# Recognition of a CPCC family protein by a nanobody's CDR3 loop

Target, a CPCC family cysteine-rich protein from Ruminococcus (possibly one domain of it): MKVEKIQEYDIVKIKENGVVGTVVDIYSTKERKFYTVEDDARNADGGFDLYTCTEEQIEKVMNMEEMKCPCCGKRTVSEYDICDVCNWENDPVQLANPKLKGGANEMSLQEAIEAFKNGKEVK

Starting nanobody (VHH): EVQLQASGGGLVQAGGSLRLSCAASGRTSSIAAMAWFRQAPGKEREFVTAINWSDGSTSYTDSVKGRFTISRDNAKNTVYLEMNSLKPEDTAVYYCATAKAKILGDDVPSELMDYWGQGTQVTVSS

Structure prediction before any mutation:
């Protein structure tokens, strides 16, 4: 039987409300683990909501610990690494939402892939 | 900094009712949730109930569901705990606390709360 661990900085979805966010803290007791999830979308006050969740309330969206750069494919990168070939910062929110601009990168992933293909700056 | 003032405890017979209140002051804009915990003699502090500030959603530990009700008055930065059908097992010091994170489960460890009030004693005689 295979049990997938949720780790700090994993991207998770909160089942109850559909929020996709980042695990920023894990607190373990003898009986269970509690996860602090930061909603990566800004709230009405311009900040980021935090949620305290149990393991049953969240599911891992993707594993980003080591993968090929999603923009250029030429380097192995971890979460939030800046690829030294194409300059794409491996933002898990933009990876999960390829049209999203304004995360760790000004461009969306789709825009960055096209820019790299055409010899343009990725930013 | 948040200061919390809990009140409303006392002595009541089994089957009776009490209403606790907890008023928050100071930097209350940081509050995402308020919760009640209780601690009986010789036992660890345990979660009782919580209310999330923005949407009013609530959670309760199983042993109090149907008997206790948490509510809030945002204008007064105050939460209330109405306790009905009280049992001797409910005897404890009741503490209110705040958190910067919303509480989605039916449990939260006390170590994840940010500010604590002084307790108020609830005693339920048989």
């Amino acid at each position: 039987m295979k049990v997938e661990k949720i780790q700090e900085y994993d991207i998770v979805k909160i089942k109850e409300n559909g929020v996709v966010g980042t695990v920023v803290d894990i607190y373990s007791t003898k009986e269970r683990k509690f996860y602090t999830v930061e909603d990566d979308a800004r709230n009405a006050d311009g900040g980021f909501d935090l949620y305290t969740c149990t393991e049953e309330q969240i599911e891992k969206v993707m594993n980003m610990e080591e993968m090929k750069c999603p923009c250029c494919g030429k380097r192995t990168v971890s979460e939030y690494d800046i690829c030294d070939v194409c300059n794409w910062e491996n933002d898990p929110v933009q990876l999960a939402n390829p049209k999203l601009k304004g995360g760790a990168n000004e461009m969306s992933l789709q825009e960055a892939i096209e820019a790299f293909k055409n010899g343009k700056e990725v930013k | 900094e948040v200061q919390l003032q809990a009140s409303g405890g006392g002595l009541v017979q089994a089957g009776g009712s009490l209403r606790l209140s907890c008023a928050a002051s100071g930097r209350t804009s940081s509050i995402a949730a308020m919760a009640w915990f209780r601690q009986a003699p010789g036992k660890e502090r345990e979660f009782v109930t919580a209310i999330n500030w923005s949407d009013g959603s609530t959670s309760y530990t199983d042993s109090v569901k149907g008997r206790f009700t948490i509510s809030r008055d945002n204008a007064k930065n105050t939460v209330y705990l109405e306790m009905n059908s009280l049992k001797p097992e409910d005897t404890a010091v009741y503490y209110c606390a705040t958190a910067k994170a919303k509480i989605l489960g039916d449990d939260v460890p006390s170590e994840l709360m940010d500010y604590w009030g002084q307790g108020t004693q609830v005693t339920v005689s048989s």

The site lies mainly on the target's β-strands, which present I14, D25, Y27, F34, T36 and L50 through C53. Loop residues E16, T29, R32 and T54 and the helical Q57 complete it. Numbering runs sequentially along each chain, without an antibody scheme. Every binder residue discussed lies in CDR3, at positions 101 to 112, and every target residue has a number below 60.

In the starting design, the binder's K102 and L104 form backbone hydrogen bonds with the target's L50–T52 strand, while A101, K102 and L104 rest against Y51. Binder residues P109, E111 and L112 gather around the target's Y27. Salt bridges join the binder's K102 and D107 to the target's D49 and R32, respectively.

All structures here are predicted, and every statement about binding rests on a computed assessment of the interface rather than a measurement. Each step alters the current lead, the best design so far, and is compared with it.

## The surface around target R32 and F34

The first step, D107M, is expected to enhance affinity. The binder's aspartate forms a salt bridge with the target's R32, whereas methionine lies against F34. An exposed ion pair often gains little over the same charges in water, so covering an aromatic ring with a flexible, nonpolar side chain may be the better bargain. R32 also finds a partner in the binder's D106. The variant becomes the current lead.

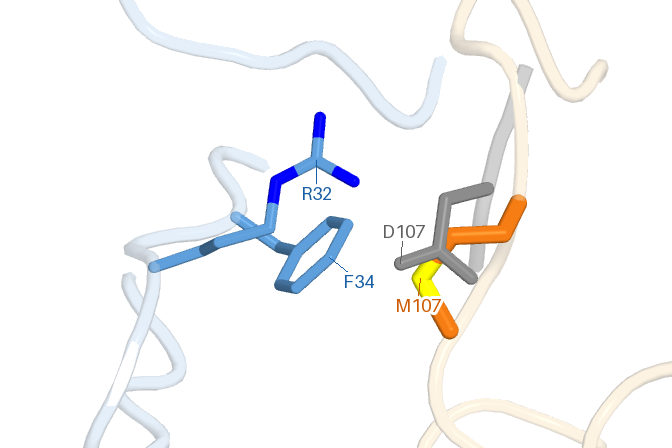
D107M beside target R32 and F34, with the old side chain in gray, the new one in orange and target residues in blue. Dashes in these pictures mark polar contacts in a single prediction; the text follows the consensus of the predictions, so the two can differ.

## Target Y27 and the neighbouring strands

I103L+E111D ranks far lower, and neither swap is kept. In the current lead, the binder's I103 only grazes the target's T52, while E111 lies against Y27 and hydrogen-bonds to it. The variant cannot be placed reliably on the target. The shorter aspartate may fall short of Y27, or the altered branching at 103 may disturb the loop, but the two effects cannot be separated.

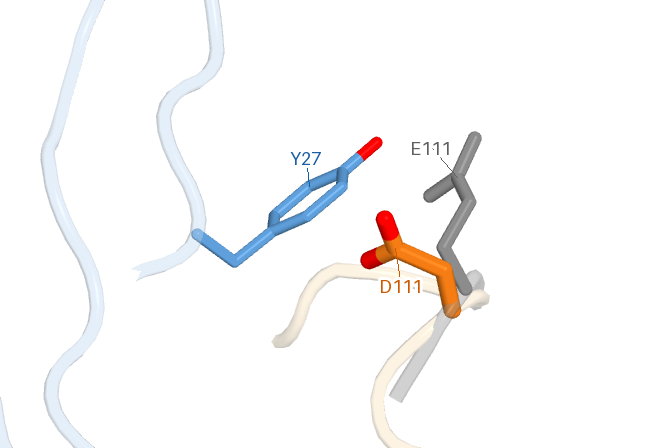
E111D near target Y27, with the variant laid onto the earlier design's pose.

L112F is expected to reduce affinity sharply. The binder's leucine touches the target's Y27 and F34. Phenylalanine keeps both contacts and reaches T52, which the binder's V108 now meets too. These added contacts do not explain the loss, and leucine stays.

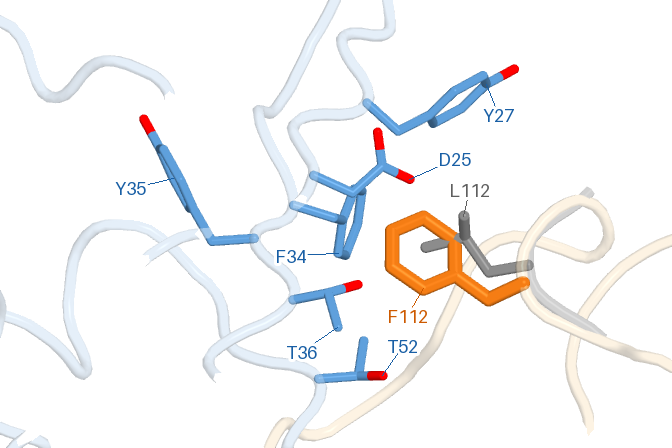
L112F among target residues including Y27, F34 and T52.

With E111Y, the design ranks much lower. Glutamate offers the target's Y27 a hydrogen bond as well as close contact. Tyrosine could in principle do the same, but the prediction yields no dependable arrangement in which to examine it. The current lead is unchanged.

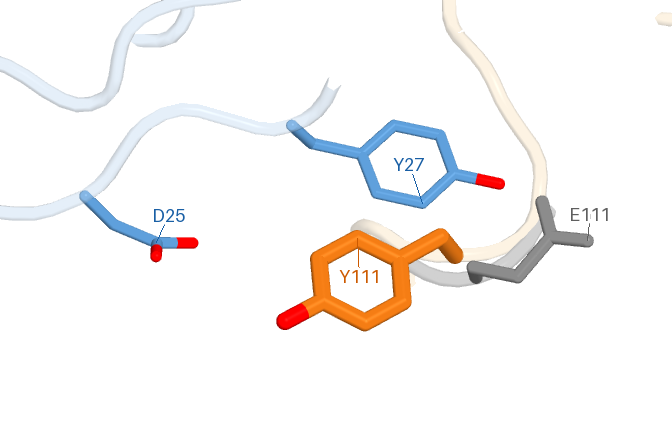
E111Y next to target D25 and Y27.

A101P is expected to hurt badly and is set aside. The binder's alanine sits against the target's L50 and Y51, and with proline the position of the nanobody becomes uncertain. Proline restricts the backbone, and here it comes just before K102, whose backbone pairs with the target strand. Distortion of that pairing is a plausible cause.

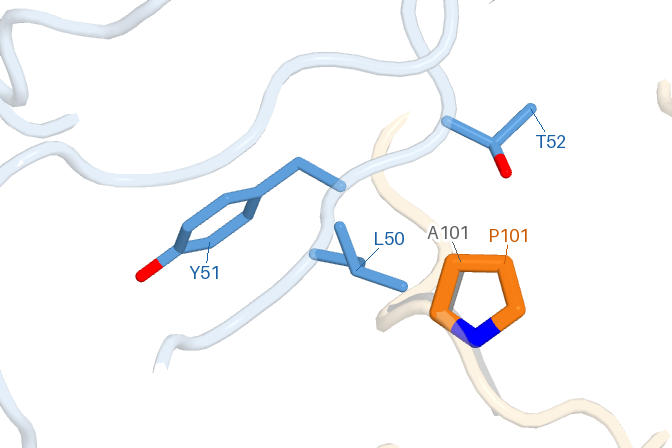
A101P alongside target L50, Y51 and T52.

The swap L112I ranks far below the current lead. Leucine's contacts with the target's Y27 and F34 give way to a complex with no trustworthy geometry. Isoleucine is just as large and similarly hydrophobic, so its branching close to the backbone may be what this version of the loop tolerates poorly.

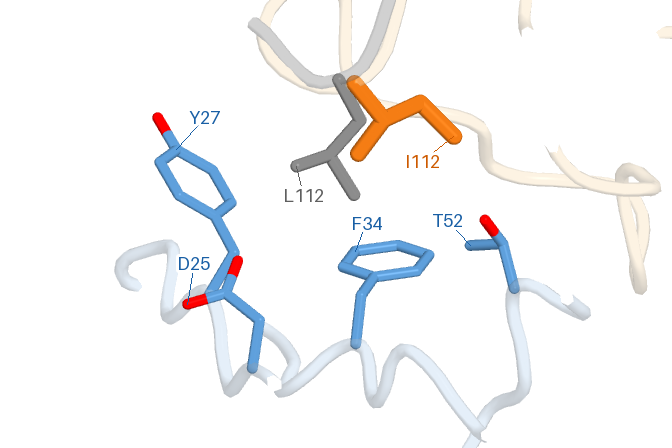
L112I near target Y27, F34 and T52, with the variant superimposed on the earlier design's pose.

For L112P, too, the expected reduction in affinity is large. Again no reliable binding mode replaces leucine's fit against the target's Y27 and F34. Proline removes a backbone NH and constrains the chain, which could upset the loop's shape. The current lead still carries D107M alone.

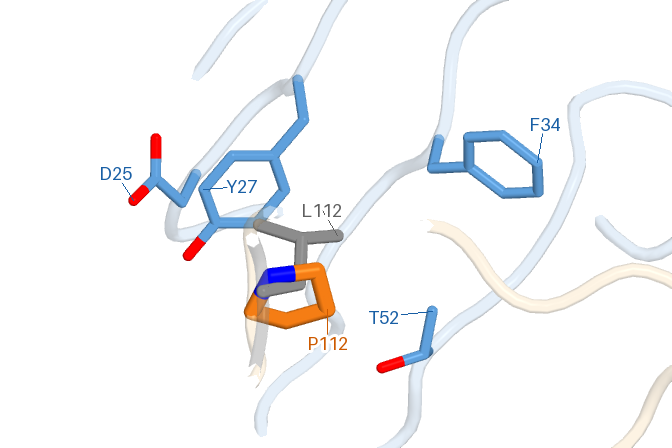
L112P with target D25, Y27, F34 and T52.

## From target T52 across to D25

G105P ranks higher and is carried forward. The binder's glycine only brushes the target's T52 and Q57, whereas the proline ring nestles against F34, T52, C53 and T54. Elsewhere in the binder, L104 gains contact with the target's E16 and V108 with F34, although D106 loses its salt bridge to R32. Proline probably fills an underused space while stiffening the loop in a suitable shape.

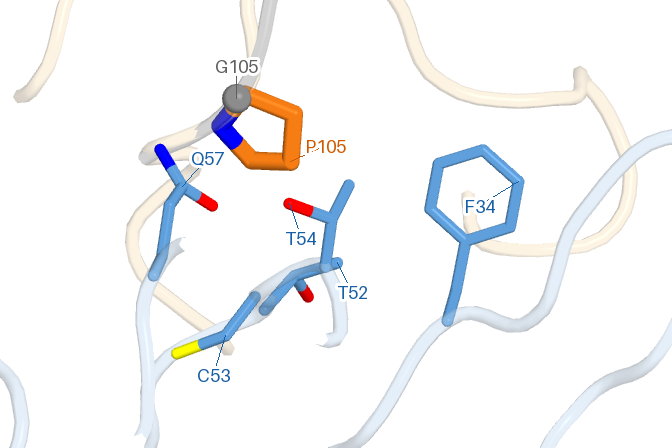
G105P amid target F34, T52, C53, T54 and Q57.

E111Y+L112F is expected to help, and the pair joins the current lead. The binder's Y111 keeps glutamate's contact with the target's Y27 and adds a hydrogen bond to D25, whose carboxylate suits a hydroxyl donor better than another acid. F112 covers Y27 and F34, as leucine does, and extends to T52. The salt bridge from binder D106 to target R32 returns.

Each of these swaps ranks far lower when made alone in the loop with G105. They may need each other, or P105 may prepare the loop to accept them. This step cannot tell which, or divide the credit between them.

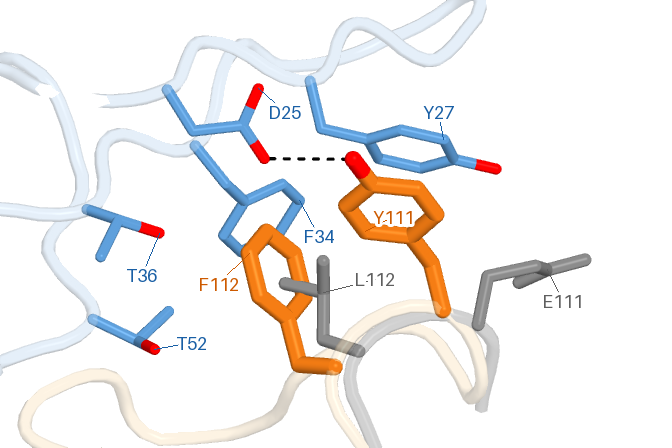
E111Y+L112F facing target D25, Y27, F34, T36 and T52.

Reverting with P105G is expected to reduce affinity. Proline's close fit to the target's F34 and T52–T54 shrinks to a glancing touch on T52 and Q57, and the binder's V108 leaves F34. Proline thus appears to contribute even with the aromatic pair present, and it stays.

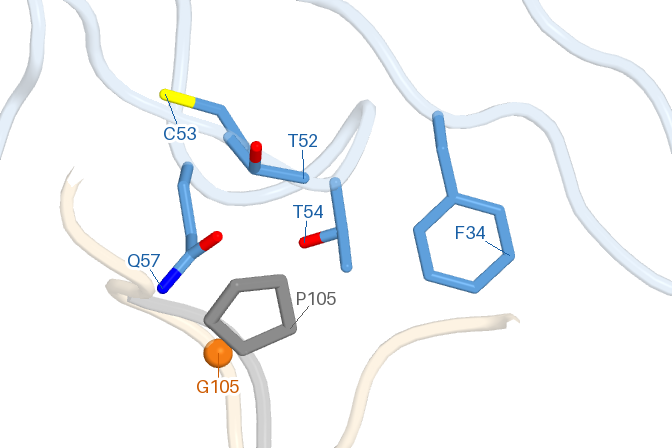
P105G beside target F34, T52, C53, T54 and Q57.

P105N ranks far lower. Asparagine keeps contact with the target's T54 and hydrogen-bonds to Q57 and the backbone of T52, but gives up F34 and C53. The binder's K102 gains a salt bridge to D49, and M107 reaches R32 and T54. Against these gains, L104 loses its backbone bond to T52, D106 its bridge to R32, and V108 its contact with F34. The new polar interactions seem a poor exchange for strand pairing and nonpolar fit, and proline is retained.

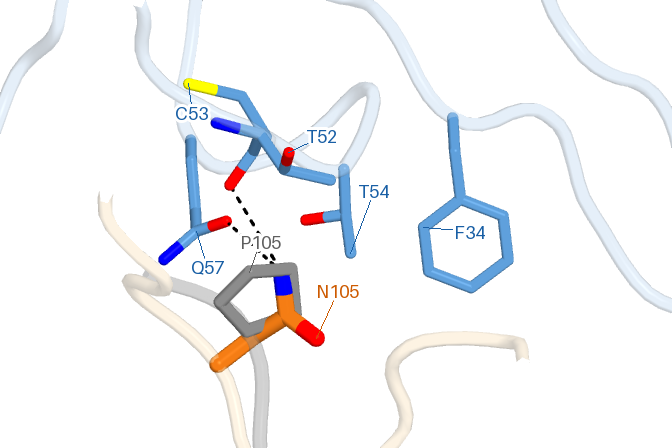
P105N near target F34, T52, T54 and Q57.

L104S is expected to hurt greatly and is dropped. The binder's leucine lies against the target's I14, E16 and Y51, while its backbone bonds to T52 and Q57. With serine, the nanobody has no well-defined placement. Serine could make the same backbone bonds, which suggests that leucine's nonpolar bulk helps hold this segment in position.

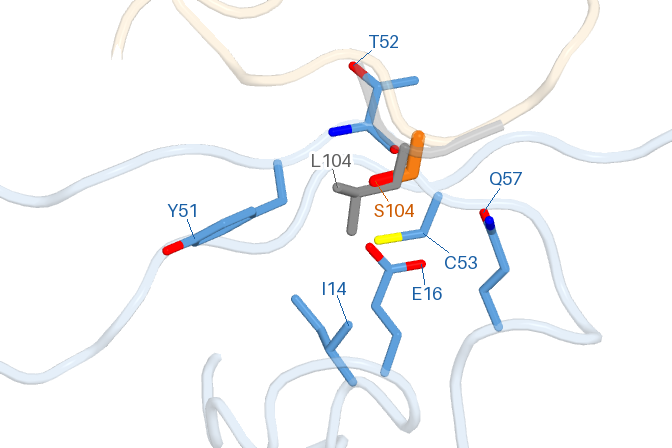
L104S near target I14, E16, Y51, T52 and Q57, with the variant laid onto the earlier design's pose.

A lower rank follows Y111T. Threonine still touches the target's Y27 but loses the hydrogen bond to D25. It has a hydroxyl too, though apparently on too short a side chain to reach the acid, so tyrosine remains.

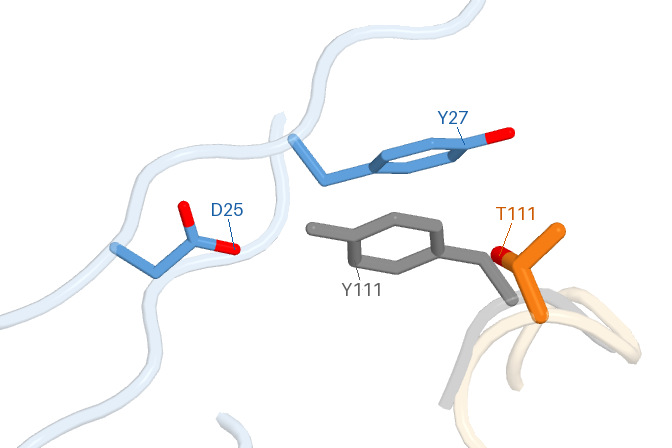
Y111T with target D25 and Y27.

## The surface from target R32 to Q57

P105Y is expected to reduce affinity substantially. Tyrosine keeps contact with the target's F34 and T54, reaches Q57, and both touches and hydrogen-bonds to R32, but it leaves T52 and C53. Its binder neighbours lose partners: L104 parts from E16, D106 from R32, and M107 from F34. The large ring probably crowds a space that suits compact proline, and the swap is not kept.

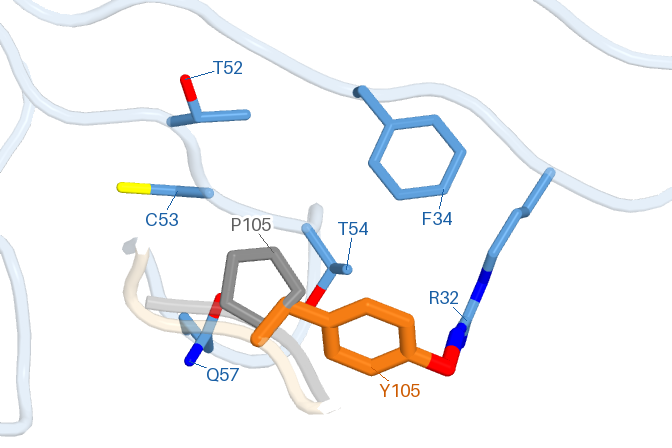
P105Y among target R32, F34, T52, C53, T54 and Q57.

## Contacts on either side of target F34

F112A leaves the ranking about the same. Phenylalanine touches the target's Y27, F34 and T52, whereas alanine scarcely reaches Y27, and the binder's P109 picks up contact with T29. The ring therefore seems dispensable in this loop, although the new contact may offset some loss. With no clear gain, the current lead keeps F112.

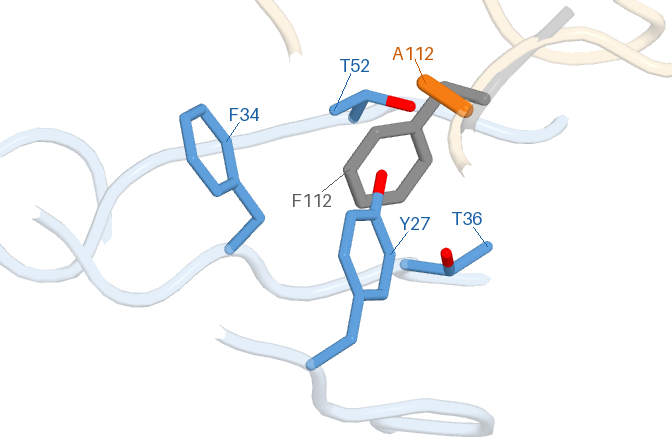
F112A beside target Y27, F34, T36 and T52.

The combination L104M+P109G ranks much lower and is discarded. It replaces both the binder leucine that fits against the target's I14, E16 and Y51 and the proline that rests on Y27 and F34. No credible docking emerges. Methionine may fit less snugly, and glycine removes a ring while loosening the backbone, so either or both could be responsible.

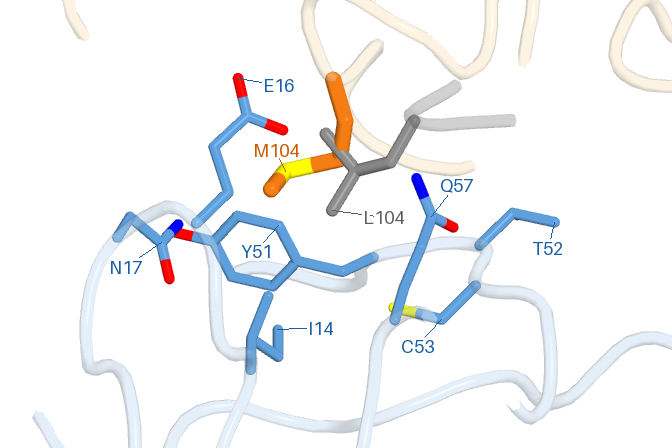
L104M near target residues including I14, E16, Y51 and T52.

D106E is expected to make little difference to affinity. The binder's aspartate forms a salt bridge with the target's R32, while the longer glutamate makes no consistent contact. The bridge appears to be worth little, in keeping with its loss when G105P ranks higher. Aspartate stays.

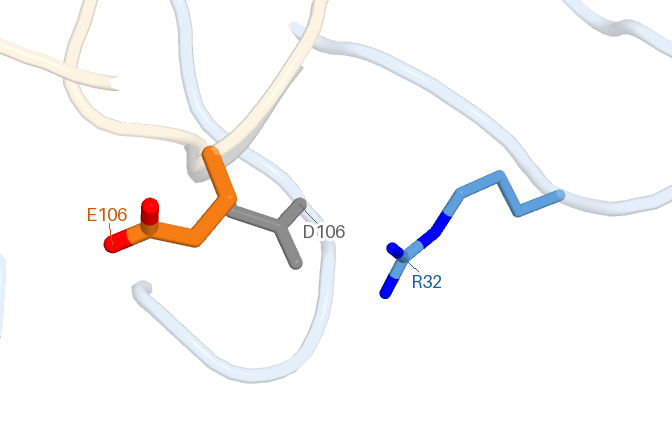
D106E and target R32.

Y111F is expected to hurt and is not adopted. Phenylalanine preserves contact with the target's Y27 but cannot hydrogen-bond to D25. Since only the hydroxyl is removed, this comparison, together with Y111T, points to that bond as a real part of tyrosine's predicted contribution.

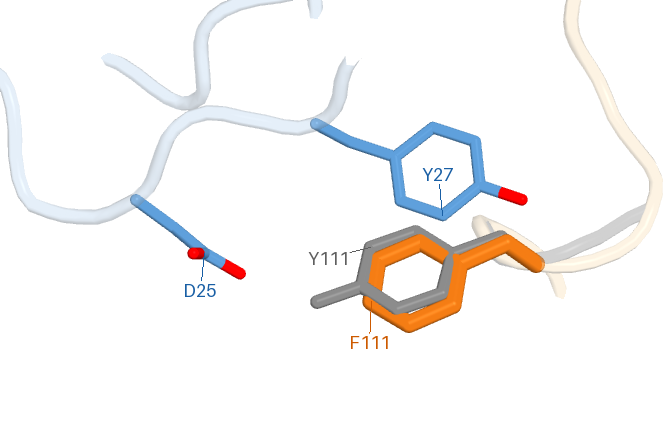
Y111F alongside target D25 and Y27.

## The whole interface

The best design carries G105P+D107M+E111Y+L112F. It ranks far higher than the starting nanobody, and its interface is predicted with confidence.

Final nanobody: EVQLQASGGGLVQAGGSLRLSCAASGRTSSIAAMAWFRQAPGKEREFVTAINWSDGSTSYTDSVKGRFTISRDNAKNTVYLEMNSLKPEDTAVYYCATAKAKILPDMVPSYFMDYWGQGTQVTVSS

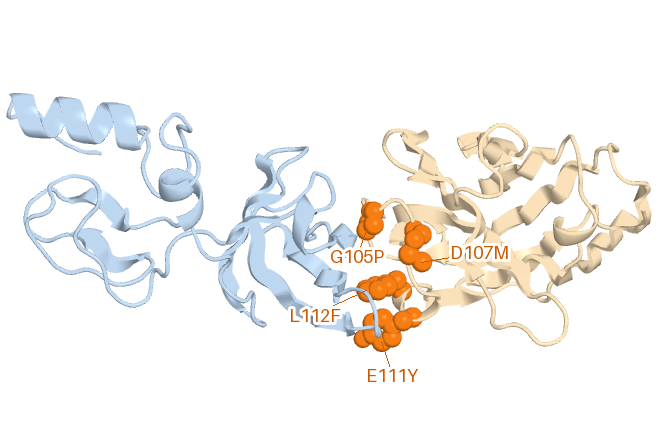
The final complex, with the target in pale blue, the binder in pale orange and the side chains that differ from the start as orange spheres.

The predictions favor a CDR3 that pairs with the target's L50–T52 strand through the backbones of K102 and L104, then spreads nonpolar side chains over F34 and Y27. Along the strand, they favor keeping alanine at binder position 101 and leucine at 104, against the target's I14 and Y51. Proline at 101 and serine at 104 are swaps to avoid.

At binder position 105, compact, rigid proline is preferred to glycine, and strongly preferred to asparagine or tyrosine. Methionine at 107 ranks above aspartate and joins V108 and P109 on the target's F34, although those two neighbours are never varied alone. With this loop in place, position 111 is best served by tyrosine, which lies against the target's Y27 and carries a hydroxyl as far as D25.

The salt bridge from binder position 106 to the target's R32 appears optional. So does the ring at 112 once P105 and Y111 are present, yet in the earlier loop phenylalanine, isoleucine and proline there all rank far below leucine. Swaps at 111 and 112 should therefore be judged with their neighbours, and the predictions give little support to adding contacts at the expense of strand pairing or the fit around F34.